# Design review: a nanobody against UniProt O13800

The target was the protein with UniProt accession O13800, possibly a single domain of it: MNQVTQFSGNSANLMLYWILKSYYSRFDRIMWIDTLGTFNPAALPLPCLEKTMLVRSFDAQGLKDAVDELESNLKSSEDQAYALCIDSFSNPIGLLMAQGNISFAHAFMMTLGRKCRILTRKFRLAVYLSTSLVYIKQLHLSKPALGNSWPFCLDHSYILEDQQHNKCLVHCNQSRKDLLGCSQLFLLLKGSFTHEYLTIDFYNGTPVSVSSKLHVSPSLYHSSTLNSPS

The starting nanobody, numbered sequentially along its chain: DVQLVESGGGLVQPGGSLRLSCAASGRTFSSYAVGWFRQAPGKEREFIGAISGSGGSTYYAVSEKGRFTISRDNSKNTLYLQMNSLRPEDTAVYYCAAGRYSRPLYEDYDYWGQGTLVTVSS

Predicted starting complex, target first:
């Protein structure tokens, strides 16, 4: 809570659903900003949905208006805990950039990201963002969209790499609090959004998983580091 | 001053669809968030959703699993509520409301229509 966390990749929204399924009881109110029109209410338990407000915002101005509305709500209810989920943050910014005024789009993005971070410091607010990846042909790798200045608005950034059989590897890209490593593996078994929750530990950007029936051994933390390149 | 008049209510069969309209009069329609509420007999007024004054964001209570869609036509000063897959429990008086914020609290809305009755029954 009280942090800005980004998940990047084609399956990044699955982490947003997983976070809400795991932690909705810690929040009094949830705002979900859907910029793609892809929100799936079947992915969340009914008690979670009952405290969730869906906001559909398909351009950058709509995204700003939604964040301004959240700020107004936070000021009127300072004793309440909020979660903000944005799926996807990169889409409306990318559309604004495609209109040809990249300097304006960058300033707009940075202003909004800084506002989100300031709000997490002033209020009981957690912010979770999804963004796309961009492929860097010269380096043969993908990295989060939105450029080199964007990470200054984030406390944590994770990259999701899709795998076969409905699995994702989750890599820590950035953490302002380097404690514990918090490496977690998110498993999406056969595309089901059941009420089962997976607890996943992240270790240096390499995920280590625990099943919904919950046993995490210390050896799971180390198996993911055996895959790290050098 | 903003006056709001709902229309489009009536009797519809379960599984059917209905589109409600909210006509706004006054010069400031575009400066207000406008929302839909409903009240079933013996129940409290329930937030359905709202659209911002700019029209850039629509807000929904999610418990109805996306069966309802809000839109606005600023050239006609009209707000719409499209309701699909209607069920008997959707039977209620539907109200249009205007205020400065797209919040789910009815106290935040200053102007209200008279309501339009929707009955879902076979």
């Amino acid at each position: 809570m009280n942090q800005v966390t980004q998940f990047s990749g084609n399956s990044a929204n699955l982490m947003l659903y997983w976070i809400l399924k795991s932690y909705y009881s810690r929040f009094d109110r949830i705002m979900w900003i859907d910029t793609l029109g892809t929100f799936n209410p079947a992915a969340l338990p009914l008690p979670c949905l009952e405290k969730t407000m869906l906001v559909r915002s398909f351009d950058a101005q709509g995204l700003k208006d939604a964040v301004d509305e959240l700020e107004s709500n936070l000021k009127s209810s300072e004793d309440q805990a909020y979660a903000l989920c944005i799926d996807s943050f990169s889409n409306p910014i990318g559309l604004l950039m495609a209109q040809g005024n990249i300097s304006f789009a960058h300033a707009f993005m940075m202003t909004l990201g800084r506002k989100c971070r300031i709000l997490t410091r002033k209020f009981r607010l957690a912010v979770y963002l999804s963004t796309s990846l961009v492929y860097i042909k010269q380096l043969h790798l993908s990295k989060p969209a939105l450029g080199n200045s964007w990470p200054f608005c984030l406390d944590h950034s994770y990259i999701l790499e899709d795998q076969q059989h409905n699995k994702c590897l989750v890599h820590c890209n950035q953490s302002r609090k380097d404690l514990l490593g918090c490496s977690q593996l998110f498993l999406l078994l056969k595309g089901s959004f059941t009420h089962e929750y997976l607890t996943i530990d992240f270790y240096n950007g390499t995920p280590v998983s625990v099943s919904s029936k919950l046993h995490v051994s210390p050896s799971l933390y180390h198996s993911s580091t055996l895959n790290s390149p050098s | 001053d903003v006056q709001l008049v709902e229309s489009g209510g009536g009797l519809v069969q379960p599984g059917g669809s209905l589109r409600l309209s909210c006509a706004a009069s006054g010069r400031t329609f575009s400066s207000y968030a406008v929302g839909w509420f409903r009240q079933a007999p013996g129940k409290e007024r329930e937030f359905i959703g709202a659209i911002s004054g700019s029209g850039g964001s629509t807000y929904y209570a999610v418990s109805e699993k996306g069966r309802f869609t809000i839109s606005r036509d600023n050239s006609k000063n009209t707000l719409y509520l499209q309701m699909n897959s209607l069920r008997p429990e959707d039977t209620a008086v539907y109200y249009c409301a205007a205020g400065r914020y797209s919040r789910p609290l009815y106290e935040d809305y200053d102007y209200w229509g008279q309501g339009t009755l929707v009955t879902v029954s076979s």

Every structure and binding outcome here was predicted from a computed model, and none was measured.

## CDR2 beside target R56 and D65

Predicted affinity following T58Q turned out about the same, so the starting design stayed. Both threonine and glutamine at this CDR2 position made a backbone-to-backbone hydrogen bond with target R56. That bond needs no particular side chain, which probably explained the tolerance.

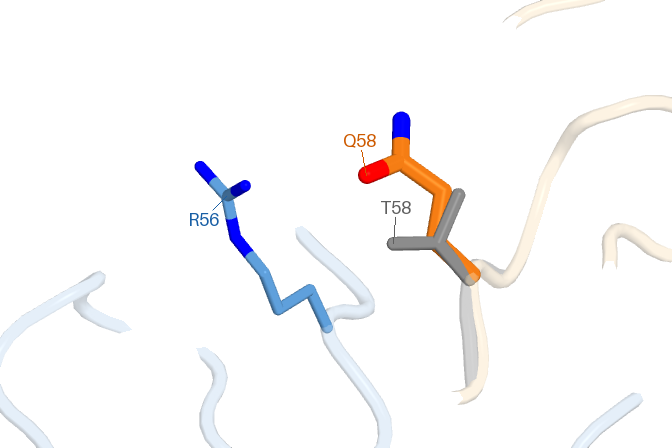
T58Q beside target R56, with the old side chain in gray, the new one in orange and the target in blue. Each close-up shows one of several predicted models, with close polar atoms joined by dashes; the text follows the consensus of the predictions, so the two can differ.

The S54R variant was predicted to bind about as well as the start and was not kept. Binder S54, also in CDR2, had hydrogen-bonded to target D65, whereas the arginine only grazed it despite their opposite charges. Elsewhere, CDR3 gained hydrogen bonds to target S72, while the framework lost packing against target L54.

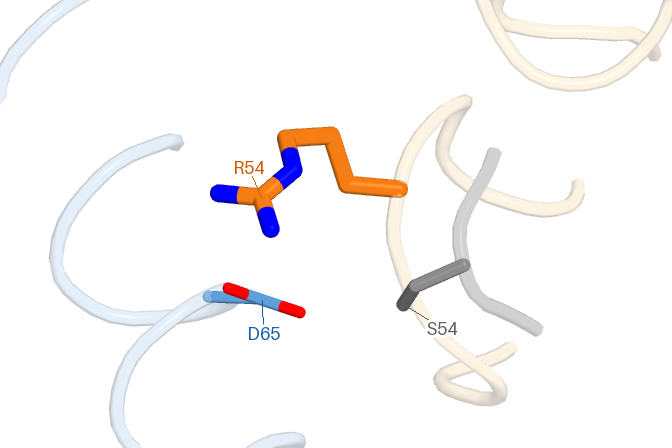
S54R beside target D65.

## CDR3 at the helix around target E69, and CDR2 position 57

For predicted binding, Y101S together with S102G was harmful, and the pair was dropped. In the starting CDR3, Y101 had packed against target E69, and the backbone of binder S102 had hydrogen-bonded to the same residue. The variant could not be placed reliably on the target, so neither substitution could be singled out.

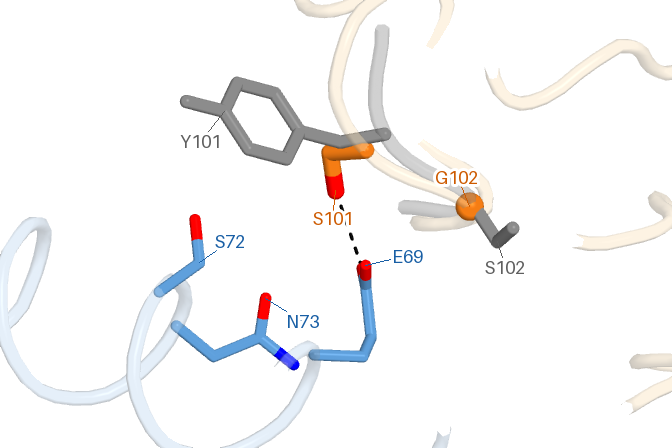
Y101S and S102G with target E69, S72 and N73.

Adding S57T and L105W to the starting design loosened its modelled grip, and this design was also set aside. Binder S57 had hydrogen-bonded to target S57 and the backbone of target G62, while L105 in CDR3 had made no consistent contact. Threonine's extra methyl group may have crowded the serine's site, but there was no dependable pose to check this against.

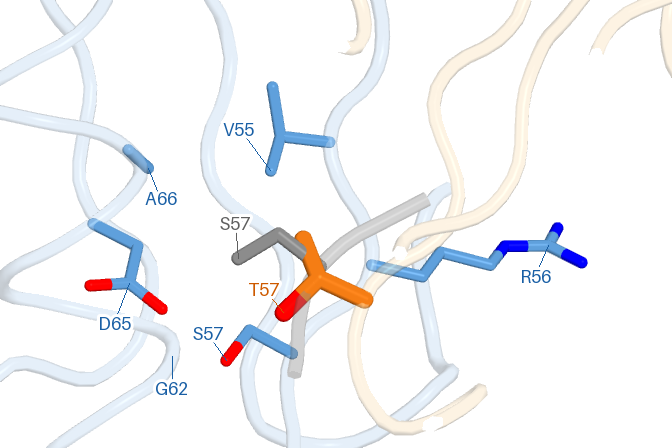
S57T among target V55, R56, S57, G62, D65 and A66.

Computationally, the binder carrying S102G and L105W bound more favorably than the start and became the best design so far. Glycine gave up the backbone hydrogen bond to target E69 and only brushed that residue. Where leucine had found no steady partner, tryptophan packed against target R29, M31, M53, L70 and N73.

The large indole ring plausibly drove the gain by covering this partly hydrophobic patch, although neither substitution was tested alone. Each had already appeared in a pair that fared worse, so a poor result for a pair did not rule out its members.

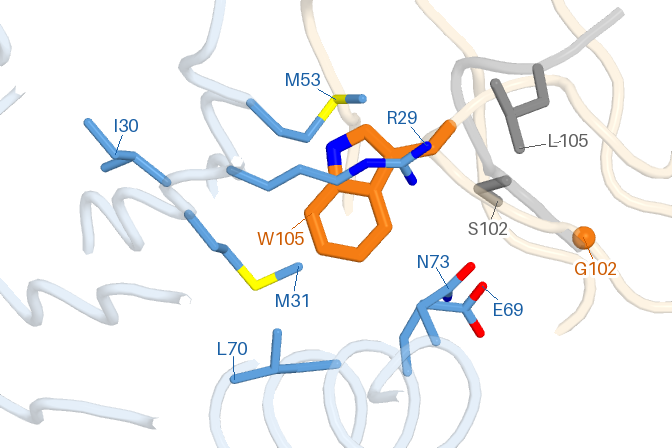
L105W and S102G near target R29, M31, M53, E69, L70 and N73, with the old binder laid onto the new pose.

With R103A, predicted binding suffered, so the arginine was retained. In the best design so far, this CDR3 residue made only glancing contact with target E69, S72 and N73, and alanine made similarly faint contact with target M53 and E69. These contacts explained little. The cost may have been indirect, since binder P104 lost its packing on target E69 and binder W105 lost target L70, though other contacts formed.

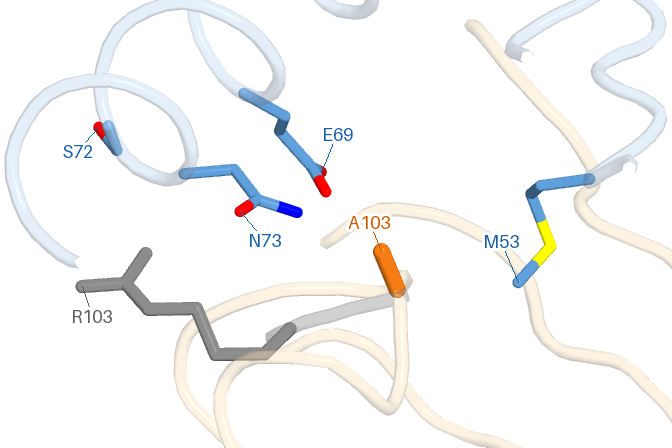
R103A with target M53, E69, S72 and N73.

Predicted affinity following Y101S alone was essentially unchanged, and the tyrosine stayed. Binder Y101 had no stable contact in this background, and serine only skimmed target E69. The ring's packing in the starting design had already gone, so there was probably little to lose.

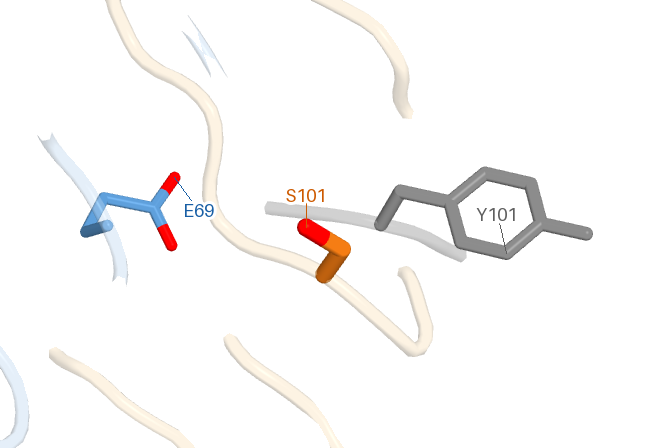
Y101S beside target E69.

## CDR2 near target F58, and CDR3 over target M53

The variant with T58L and P104L was predicted to bind better, and both substitutions were carried forward. Binder L58 kept the backbone bond to target R56 and added packing on target F58, a natural partner for a nonpolar side chain. Binder L104 lay against target M53 and E69, as proline had.

Their neighbors also gained contacts. Binder G56 made a backbone-to-backbone hydrogen bond with target F58, and binder W105 added a backbone hydrogen bond to target N73 and packing on target Y82. Both loops may have settled more closely, and the credit could not be divided between them.

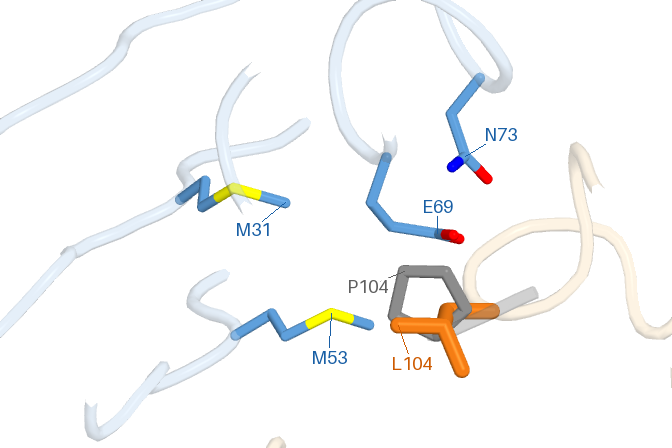
P104L with target M31, M53, E69 and N73.

For predicted binding, S54R with L58E was inconsequential, and the best design so far stood. Binder R54 replaced serine's hydrogen bond with salt bridges to target D59 and D65, and rested against target Q61. Binder E58 kept leucine's contacts with target R56 and F58. The salt bridges may have been offset by the cost of stripping water from charged groups, or by binder K65 approaching the like-charged target R56.

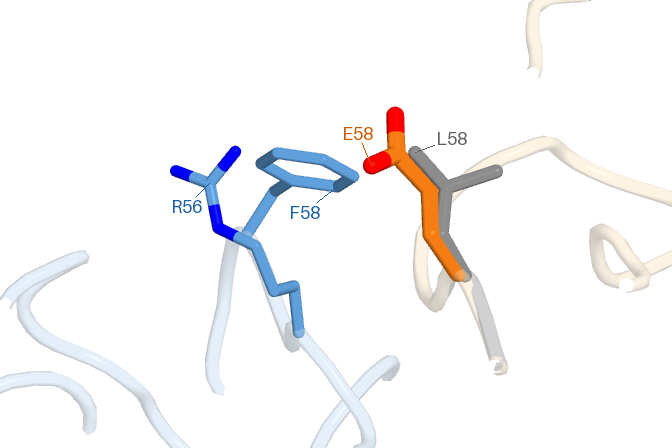
L58E beside target R56 and F58.

## Framework and CDR2 along the strand from target T52 to S57

Introducing V62L into the best design so far left its modelled grip about the same, and the substitution was not adopted. The framework valine had packed on target L49 and T52, and the longer leucine also reached target F39 and L54. Meanwhile binder W105 lost packing on target M31, M53 and Y82, which may have cancelled the gain.

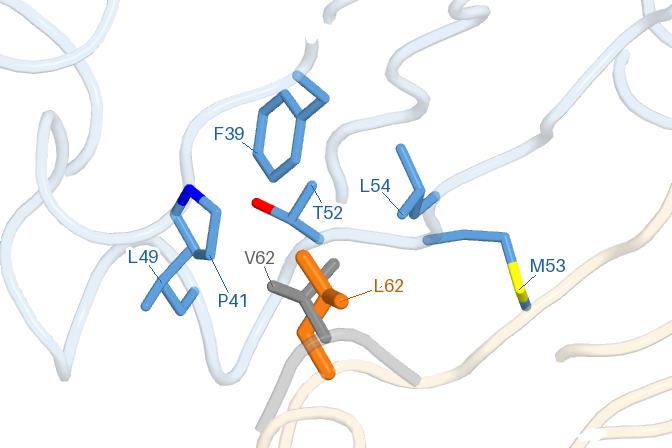
V62L among target F39, P41, L49, T52, M53 and L54.

Computationally, the binder carrying S57H and L58V bound far less favorably than the best design so far and was discarded. Binder S57 had hydrogen-bonded to target S57 and G62, and binder L58 had engaged target R56 and F58. The variant gave no trustworthy pose for comparison. Position 58 had accepted several side chains, whereas both designs that enlarged binder S57 fared worse. Crowding at 57 was therefore the likelier cause, though it was never isolated.

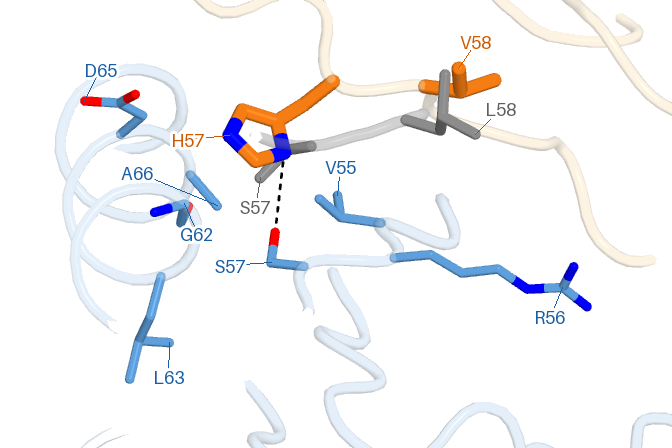
S57H and L58V near target V55, R56, S57, G62, D65 and A66.

With S54R, G56S, L58E and V62L combined, predicted binding improved, and this became the best design so far. Binder R54 exchanged a hydrogen bond for a salt bridge with target D65 and packed on target Q61. Binder S56 kept glycine's backbone bond to target F58 and added a hydrogen bond to target D65. Binder E58 preserved leucine's contacts and formed a salt bridge with target R56. Binder L62 again extended to target F39 and L54, now with a backbone-to-backbone hydrogen bond to target T52.

Only G56S was new, but it was not tested alone. The gain could have come from that serine or from cooperation among substitutions that had earlier made little difference.

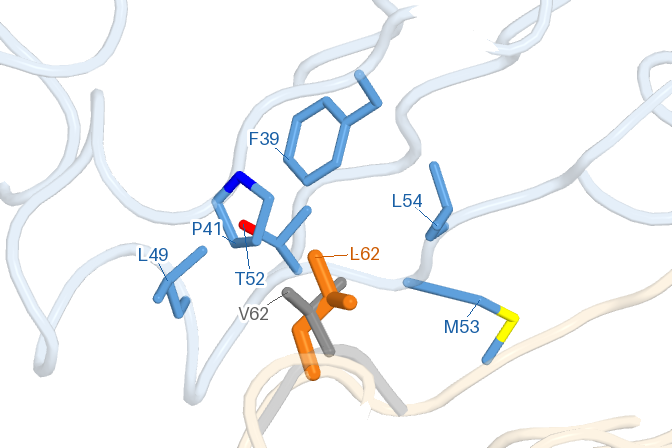
V62L in the combined design, with target F39, P41, L49, T52, M53 and L54.

Predicted affinity following Y59L turned out far lower, so the tyrosine was kept. Its ring in CDR2 had spanned target M53 and V55 on the strand and target A66 and E69 on the helix, whereas leucine reached only M53. Binder R54 also switched its salt bridge from target D65 to D59, and binder W105 lost packing on target R29 and its hydrogen bond to target N73. The broad ring probably helped seat the whole interface.

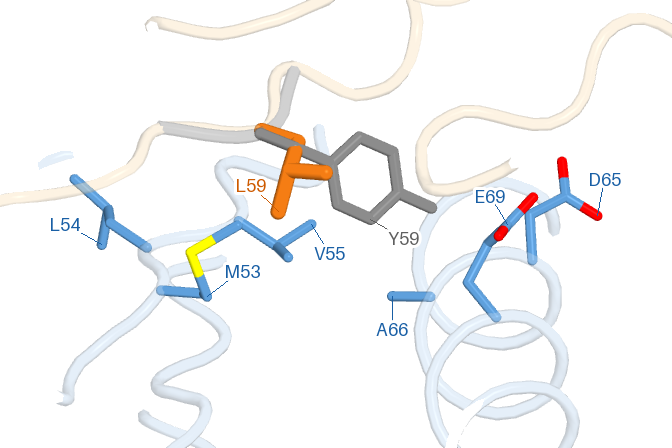
Y59L among target M53, L54, V55, D65, A66 and E69.

The S56K variant was predicted to bind about as well as the best design so far and was not kept. Lysine preserved the backbone bond to target F58 but traded the hydrogen bond to target D65 for packing and a salt bridge with target D59. One acidic partner apparently served about as well as the other.

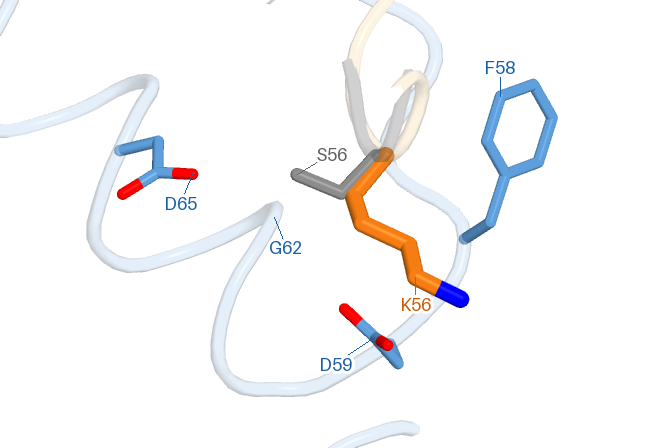
S56K with target F58, D59, G62 and D65.

## The whole interface

The best design overall carried S54R, G56S, T58E, V62L, S102G, P104L and L105W. It was predicted to bind far better than the start, with moderate confidence in the modelled interface.

Its sequence: DVQLVESGGGLVQPGGSLRLSCAASGRTFSSYAVGWFRQAPGKEREFIGAISGRGSSEYYALSEKGRFTISRDNSKNTLYLQMNSLRPEDTAVYYCAAGRYGRLWYEDYDYWGQGTLVTVSS

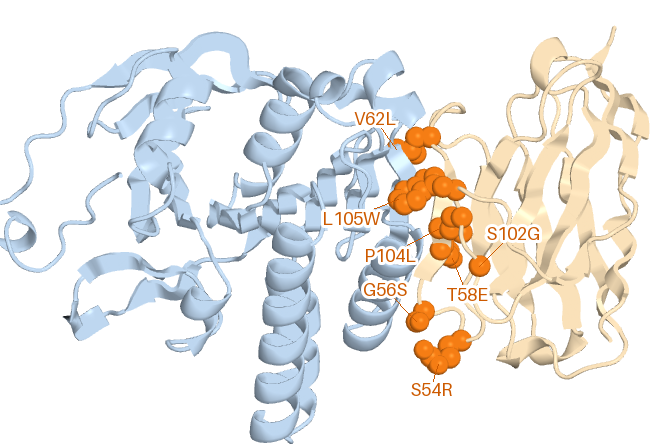
The final complex, with the target in pale blue, the binder in pale orange and side chains that differ from the start as orange spheres.

The predictions favored a binder whose backbone at positions 56, 58, 60 and 62 paired with target F58, R56, L54 and T52. Along this stretch they favored tyrosine at 59, bridging strand and helix, and probably a small serine at 57. Binder R54 and S56 near target D65, binder E58 against target R56 and leucine at 62 helped as a set, although each of these positions tolerated alternatives.

In CDR3, the predictions favored tryptophan at 105 on the patch around target M53 and L70, along with glycine at 102 and leucine at 104, all introduced in paired substitutions. They disfavored leucine at 59, alanine at 103 and, less certainly, larger side chains at 57. Extra salt bridges or packing did not reliably raise predicted affinity when contacts were lost elsewhere.